# Side-chain replacements in a minibinder for CHAP

The target is CHAP from Rhodospirillaceae.

Target sequence: MMRAFRSPSSLARVAGVAGLLGLAACAQQPSLPASPRMAVPPYPAQGFVWCVPYARYVSGLNLQGNARTWWDQAEGRYRRGREPRLGSVLVLRPSPRLPDGHVAVVTTLEGPRSLRVSHANWGWDGKTRGRVYENMPVVDASAANDWTEVRFLHPEIGSYGRSYAAYGFIHGD

Starting binder: QNPDSLDADERRRLRELLKRKPTKREFLRLIEELVERRKAKEGPGMTEEDTRIFVKKLEWIREEFFDPDDDDQ

Modelled complex:
Amino acid sequence: MMRAFRSPSSLARVAGVAGLLGLAACAQQPSLPASPRMAVPPYPAQGFVWCVPYARYVSGLNLQGNARTWWDQAEGRYRRGREPRLGSVLVLRPSPRLPDGHVAVVTTLEGPRSLRVSHANWGWDGKTRGRVYENMPVVDASAANDWTEVRFLHPEIGSYGRSYAAYGFIHGD
Amino acid sequence: QNPDSLDADERRRLRELLKRKPTKREFLRLIEELVERRKAKEGPGMTEEDTRIFVKKLEWIREEFFDPDDDDQ
């Protein structure tokens, strides 16, 4: 009685559902894209490299002077914000270690609290201070996830260093 | 041995200590241990200038991991 009509229709419906599930499985969650990144153009000079000339070269921003002044200079000329974007310039506030502030160009986006910068004159000793570091990991250490406090990975030690206060990011467009 | 670089054991010991969020005193004690270890290993080959360069490198690493306003004591 019920068995003859149930078998063909049930298998067809199950096969159809399995087919839909199979299509859903084939189109299942899109893989997260590889971390968005930009190519870092080679810096054309040798020797000691200062953070401002390097950041200007890589970012294309037309800003001059000490890194600590870039945030205010950008007002009315460039978009400023707390969100990182590829090619944007992270601007650090002055501090005892960085009396003139610091600037670094965002070159990789890795997550809500994780990015990489390319920058110069960051180093931890007399031989590394004038160097270019490409794609150095940086994390957001702020409670609100607003990039107002950041920490840099020490490439020799492999640990994130102390917190630095930041103004935010300057965007080239 | 180059005083302006760290060997693998020195890097490992520093990294392991820093994960524990050490006090400044604990870090300075490790500096003393690493200096004494290099002196014992290198003997006369570790000059006074080599010691100064090595200590200065370790002090710059300390400065990167300790904020003057964050009292770890």

All structures and effects on binding are computed, and none has been measured in an experiment.

## 1. L6R/K57R/F65S

With the starting design as the baseline, L6R/K57R/F65S sharply lowers predicted affinity. Originally, binder L6 rests against target E156, binder K57 forms salt bridges with target D125 and E156, and binder F65, on helix 3, nestles among target H154, I157, S159, Y160 and G161. The candidate cannot be placed reliably. Serine probably leaves too much of that patch uncovered, though any of the replacements could contribute.

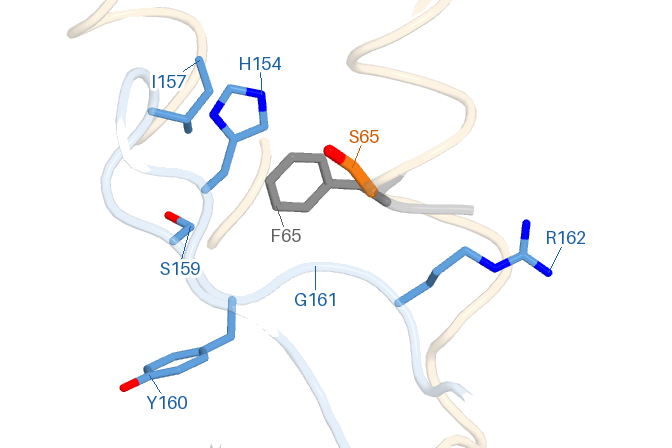
F65S overlaid on the earlier pose, with the old side chain gray, the new one orange, and target residues including H154, I157 and Y160 blue. Only one of the repeated predictions is pictured each time, with dashes for its possible hydrogen bonds; the description keeps to bonds found in a majority of the models.

## 2. L6D/F65D/D67W

Predicted affinity for L6D/F65D/D67W drops steeply, again leaving no dependable pose. The binder gives up L6, the F65 ring and the charge that pairs its loop residue D67 with target R162. Burying aspartate where phenylalanine sat would likely be costly.

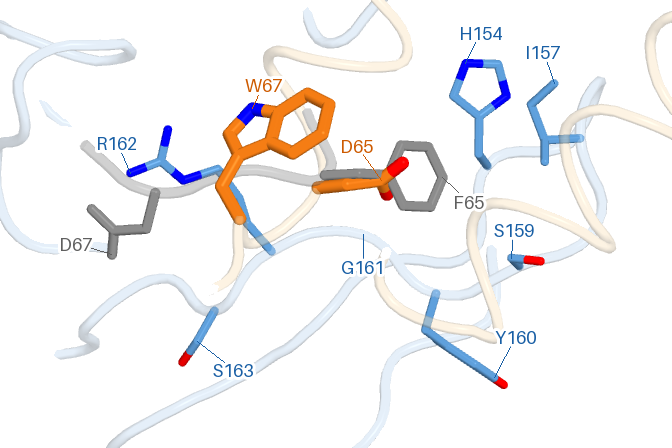
F65D and D67W overlaid on the earlier pose, near target H154, I157, Y160 and R162.

## 3. K19D/E64H

If K19D/E64H is engineered into the binder, the target is expected to find it a tighter partner. On helix 1, K19 has no lasting contact, whereas D19 hydrogen-bonds to target S159. On helix 3, E64 forms a salt bridge with target R97 and hydrogen bonds with W124 and Y164. Histidine instead hydrogen-bonds to R97 and lies against target W122 and H154. Either replacement could explain the gain, and both carry forward.

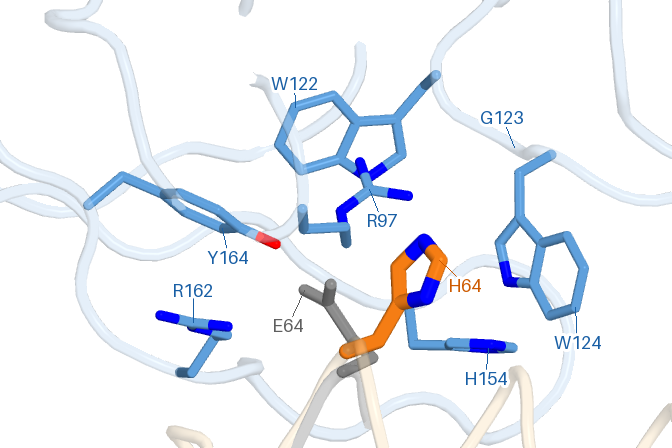
E64H among target R97, W122, W124 and H154.

## 4. H64A

When H64A is introduced, the modeled complex is tighter, making this the best design so far. Alanine sheds histidine's side-chain contacts but keeps the backbone-to-backbone hydrogen bond with target R162. Elsewhere, binder D4 gains a salt bridge with target K127. Position 64 may contribute mainly through its backbone, with a small, uncharged side chain easiest to accommodate.

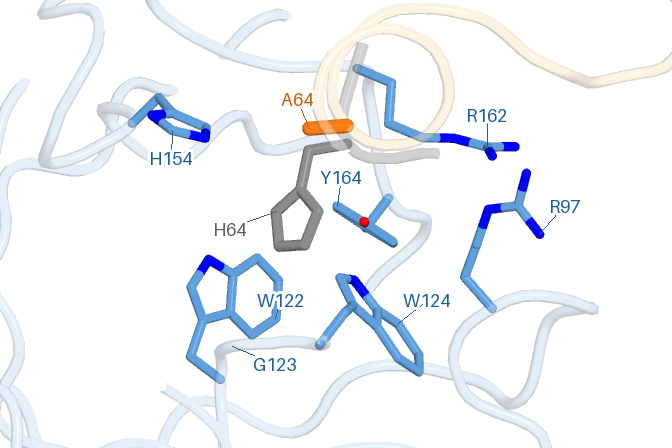
H64A beside target R97, W124, H154 and R162.

## 5. R11I

Against the best design so far, R11I keeps predicted affinity near baseline. Binder R11, on helix 1, leans on target E156, while isoleucine only grazes E156 and I157. Binder R15 regains a hydrogen bond to the target's I157 backbone, perhaps compensating. The replacement is not kept.

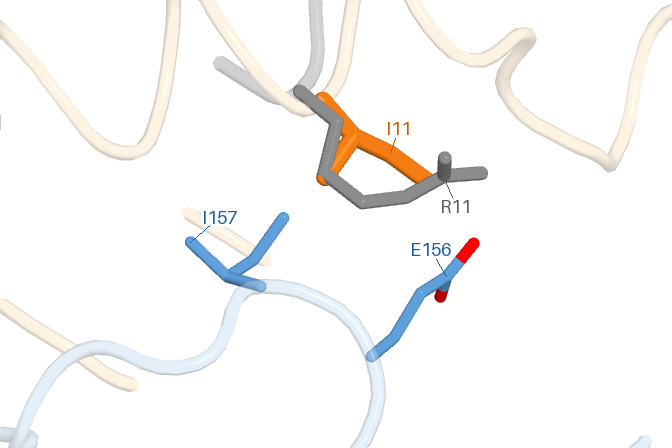
R11I beside target E156 and I157.

## 6. L18S/I61V/F65Y

Predicted affinity for L18S/I61V/F65Y goes far down. Binder V61 still meets target I157, and Y65 keeps much of phenylalanine's packing while hydrogen-bonding to target S159. However, binder positions 18 and 65 both lose touch with I157. Thinner nonpolar cover around that residue is a plausible cause, but the blame cannot be divided.

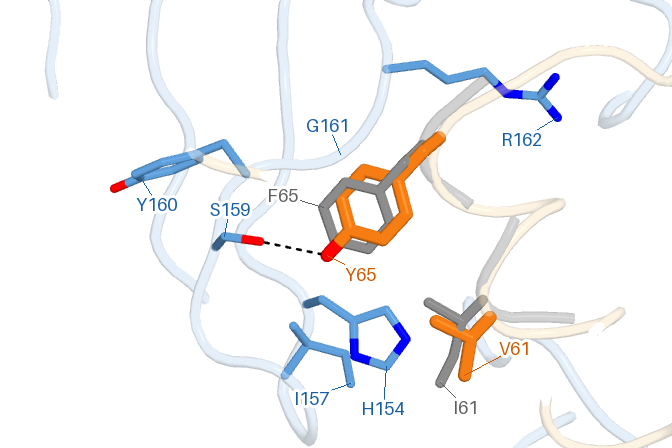
F65Y and I61V near target H154, I157, S159 and Y160.

## 7. W60D

Building in W60D makes the binder a looser partner in the prediction. On helix 3, tryptophan lies against target W124 and D125. Aspartate removes that packing and puts a negative charge beside D125, so repulsion probably contributes. A restored salt bridge from binder K57 to D125 does not make up the difference.

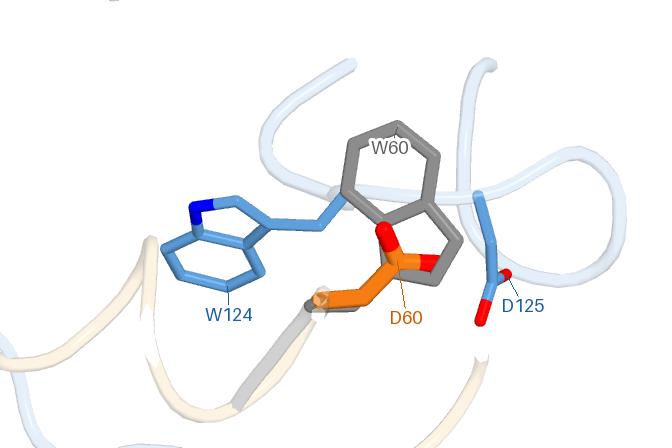
W60D next to target W124 and D125.

## 8. S5E

With S5E introduced, the computed complex is tighter, and the replacement carries forward. Neither side chain at this binder loop position makes lasting contact with the target, and neighboring L6 loses its packing against target E156. The contacts do not explain the gain.

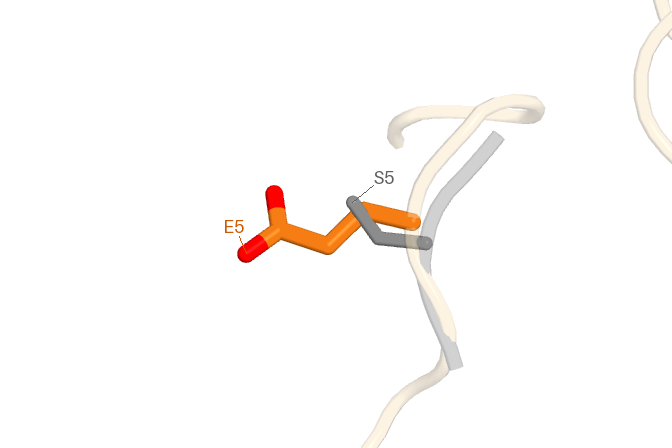
S5E, with no target residue near enough to draw.

## 9. D19T/F65S/F66D

Relative to the best design so far, D19T/F65S/F66D greatly lowers predicted affinity, and the candidate's placement is uncertain. Beforehand, binder D19 hydrogen-bonds to target S159, and the backbone of binder loop residue F66 bonds to target R162. Losing the F65 ring is again a likely cause, though it is not isolated.

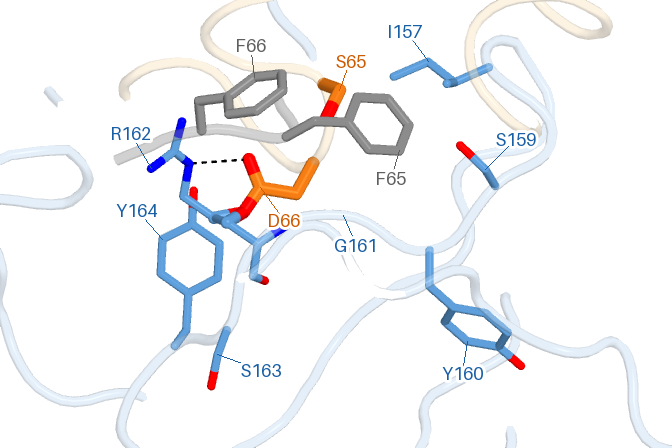
F65S and F66D near target I157, Y160, R162 and Y164.

## 10. R11I/I31A/W60A

Predicted affinity for R11I/I31A/W60A goes up, and all three replacements are kept. Binder I11 brushes target E156 and I157, and binder R15 again bonds to the I157 backbone. Position 31, on helix 2, has no persistent target contact before or after. Binder A60 only skims target W124 and D125.

Tryptophan's packing thus appears dispensable here, suggesting that charge was the trouble with W60D. R11I alone was roughly neutral earlier, but no single replacement can take the credit.

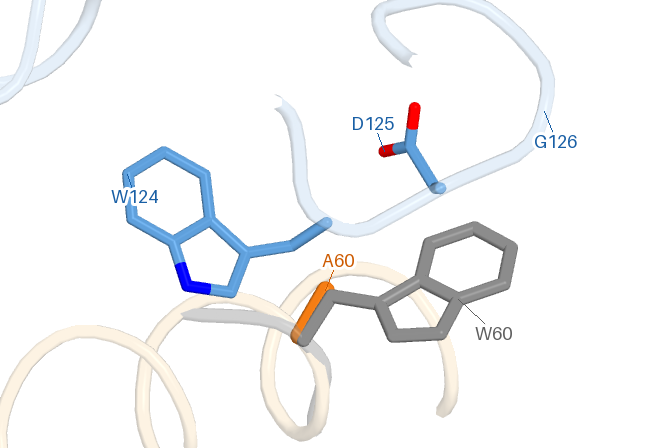
W60A beside target W124, D125 and G126.

## 11. I61M/F65D

If I61M/F65D is built in, the binder is predicted to be a far looser partner. Both original helix 3 residues press against target I157, and without them no reliable pose emerges. Methionine remains nonpolar, so the charge at position 65 is the stronger suspect.

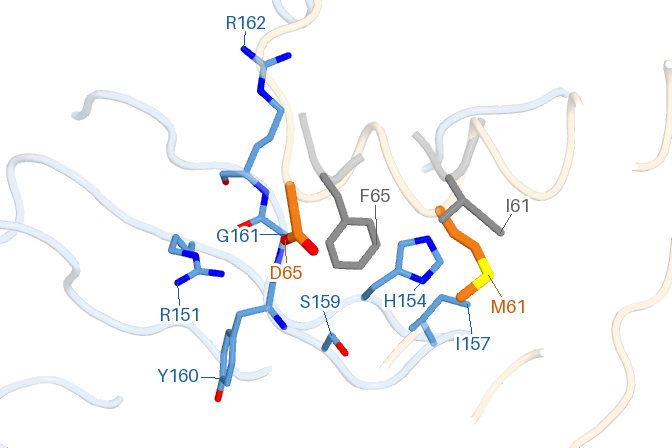
F65D and I61M overlaid on the earlier pose, near target H154, I157 and Y160.

## 12. L18T

When L18T is introduced, the modeled complex is weaker. Binder L18, on helix 1, makes only light contact with target I157 and S159. Threonine adds a hydrogen bond to S159, which apparently cannot substitute for a larger nonpolar side chain near I157.

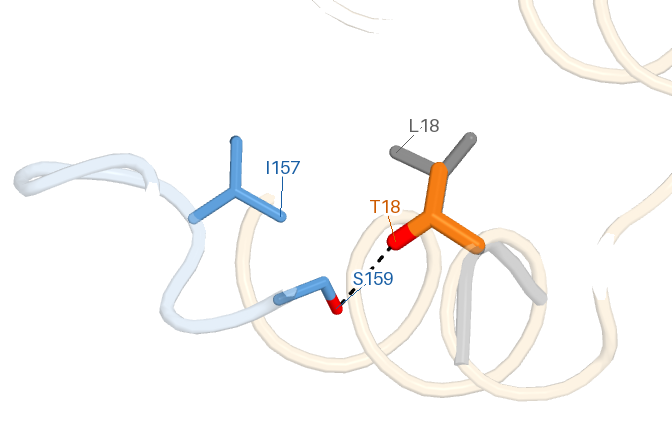
L18T beside target I157 and S159.

## 13. F27Y/K57Y/A64D

Compared with the best design so far, F27Y/K57Y/A64D lowers predicted affinity. Binder position 27, on helix 2, stays out of the interface. Binder Y57 trades lysine's salt bridge with target E156 for hydrogen bonds to W124 and E156, plus packing on W124 and D125. Binder D64 gains a salt bridge with target R97. The decline fits a preference for alanine at 64, although either tyrosine could also be responsible.

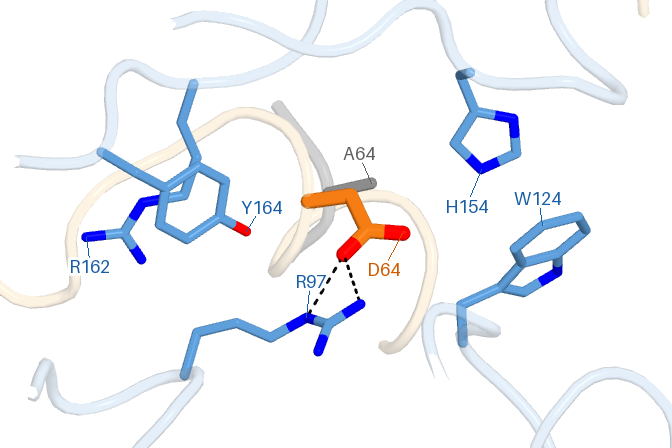
A64D among target R97, W124, H154 and R162.

## 14. L18S

Predicted affinity for L18S goes down. The binder's serine still grazes target S159 but no longer reaches I157. This echoes threonine's result and suggests that L18S contributed to the drop in candidate 6.

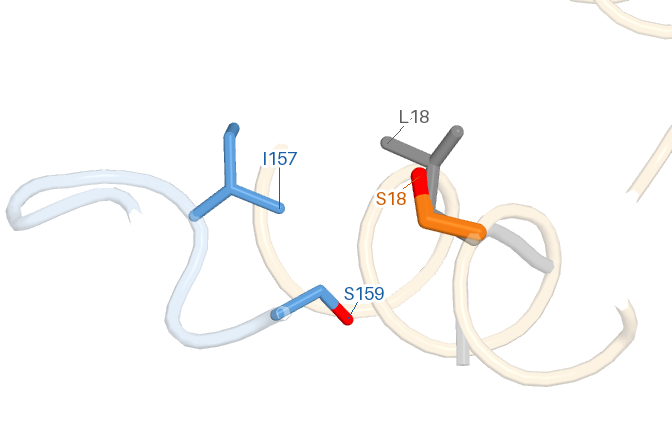
L18S near target I157 and S159.

## 15. L18H

With L18H engineered in, the target is expected to find the binder a much looser partner. Histidine also brushes target S159 and loses I157, so bulk alone seems insufficient. Leucine may shield I157 or support the binder's own fold, but these faint contacts do not explain the size of the loss.

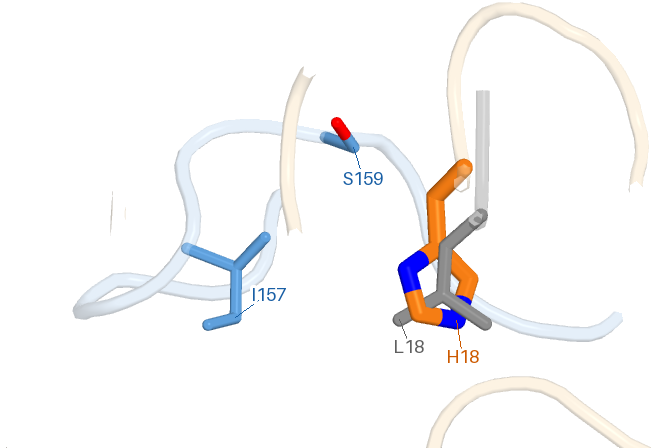
L18H next to target I157 and S159.

## What the predictions favor

Candidate 10 is the best overall, with predicted binding far better than the start. It carries S5E/R11I/K19D/I31A/W60A/E64A.

Final binder: QNPDELDADEIRRLRELLDRKPTKREFLRLAEELVERRKAKEGPGMTEEDTRIFVKKLEAIREAFFDPDDDDQ

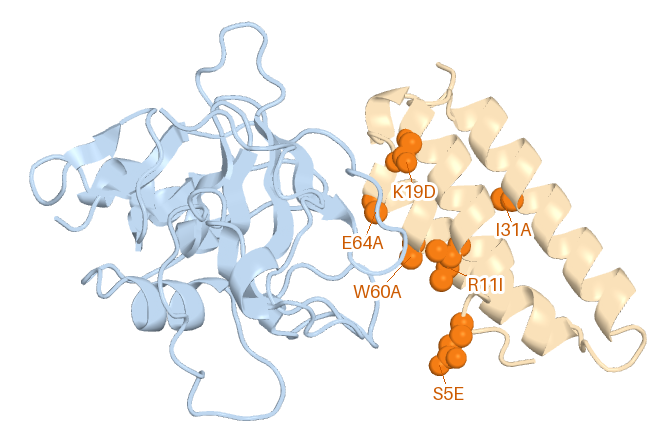
The final complex, with the target pale blue, the binder pale orange and side chains that differ from the start as orange spheres.

The predictions favor nonpolar cover around target I157, supplied by binder L14, I61 and F65, with L18 at the edge. Every candidate that replaces F65 fares far worse, though always alongside other changes, and each polar replacement at 18 loses on its own.

Polar contacts surround this core. Binder R15 hydrogen-bonds to the target's I157 backbone, and binder D19 to target S159. Binder D4, K57 and D67 form salt bridges with target K127, E156 and R162, respectively.

Near target W124, small side chains suffice: alanine is favored at binder position 64, whose backbone bonds to target R162, and is compatible with position 60. The models argue against a negative charge beside target D125, and against trading nonpolar cover around I157 for an extra hydrogen bond.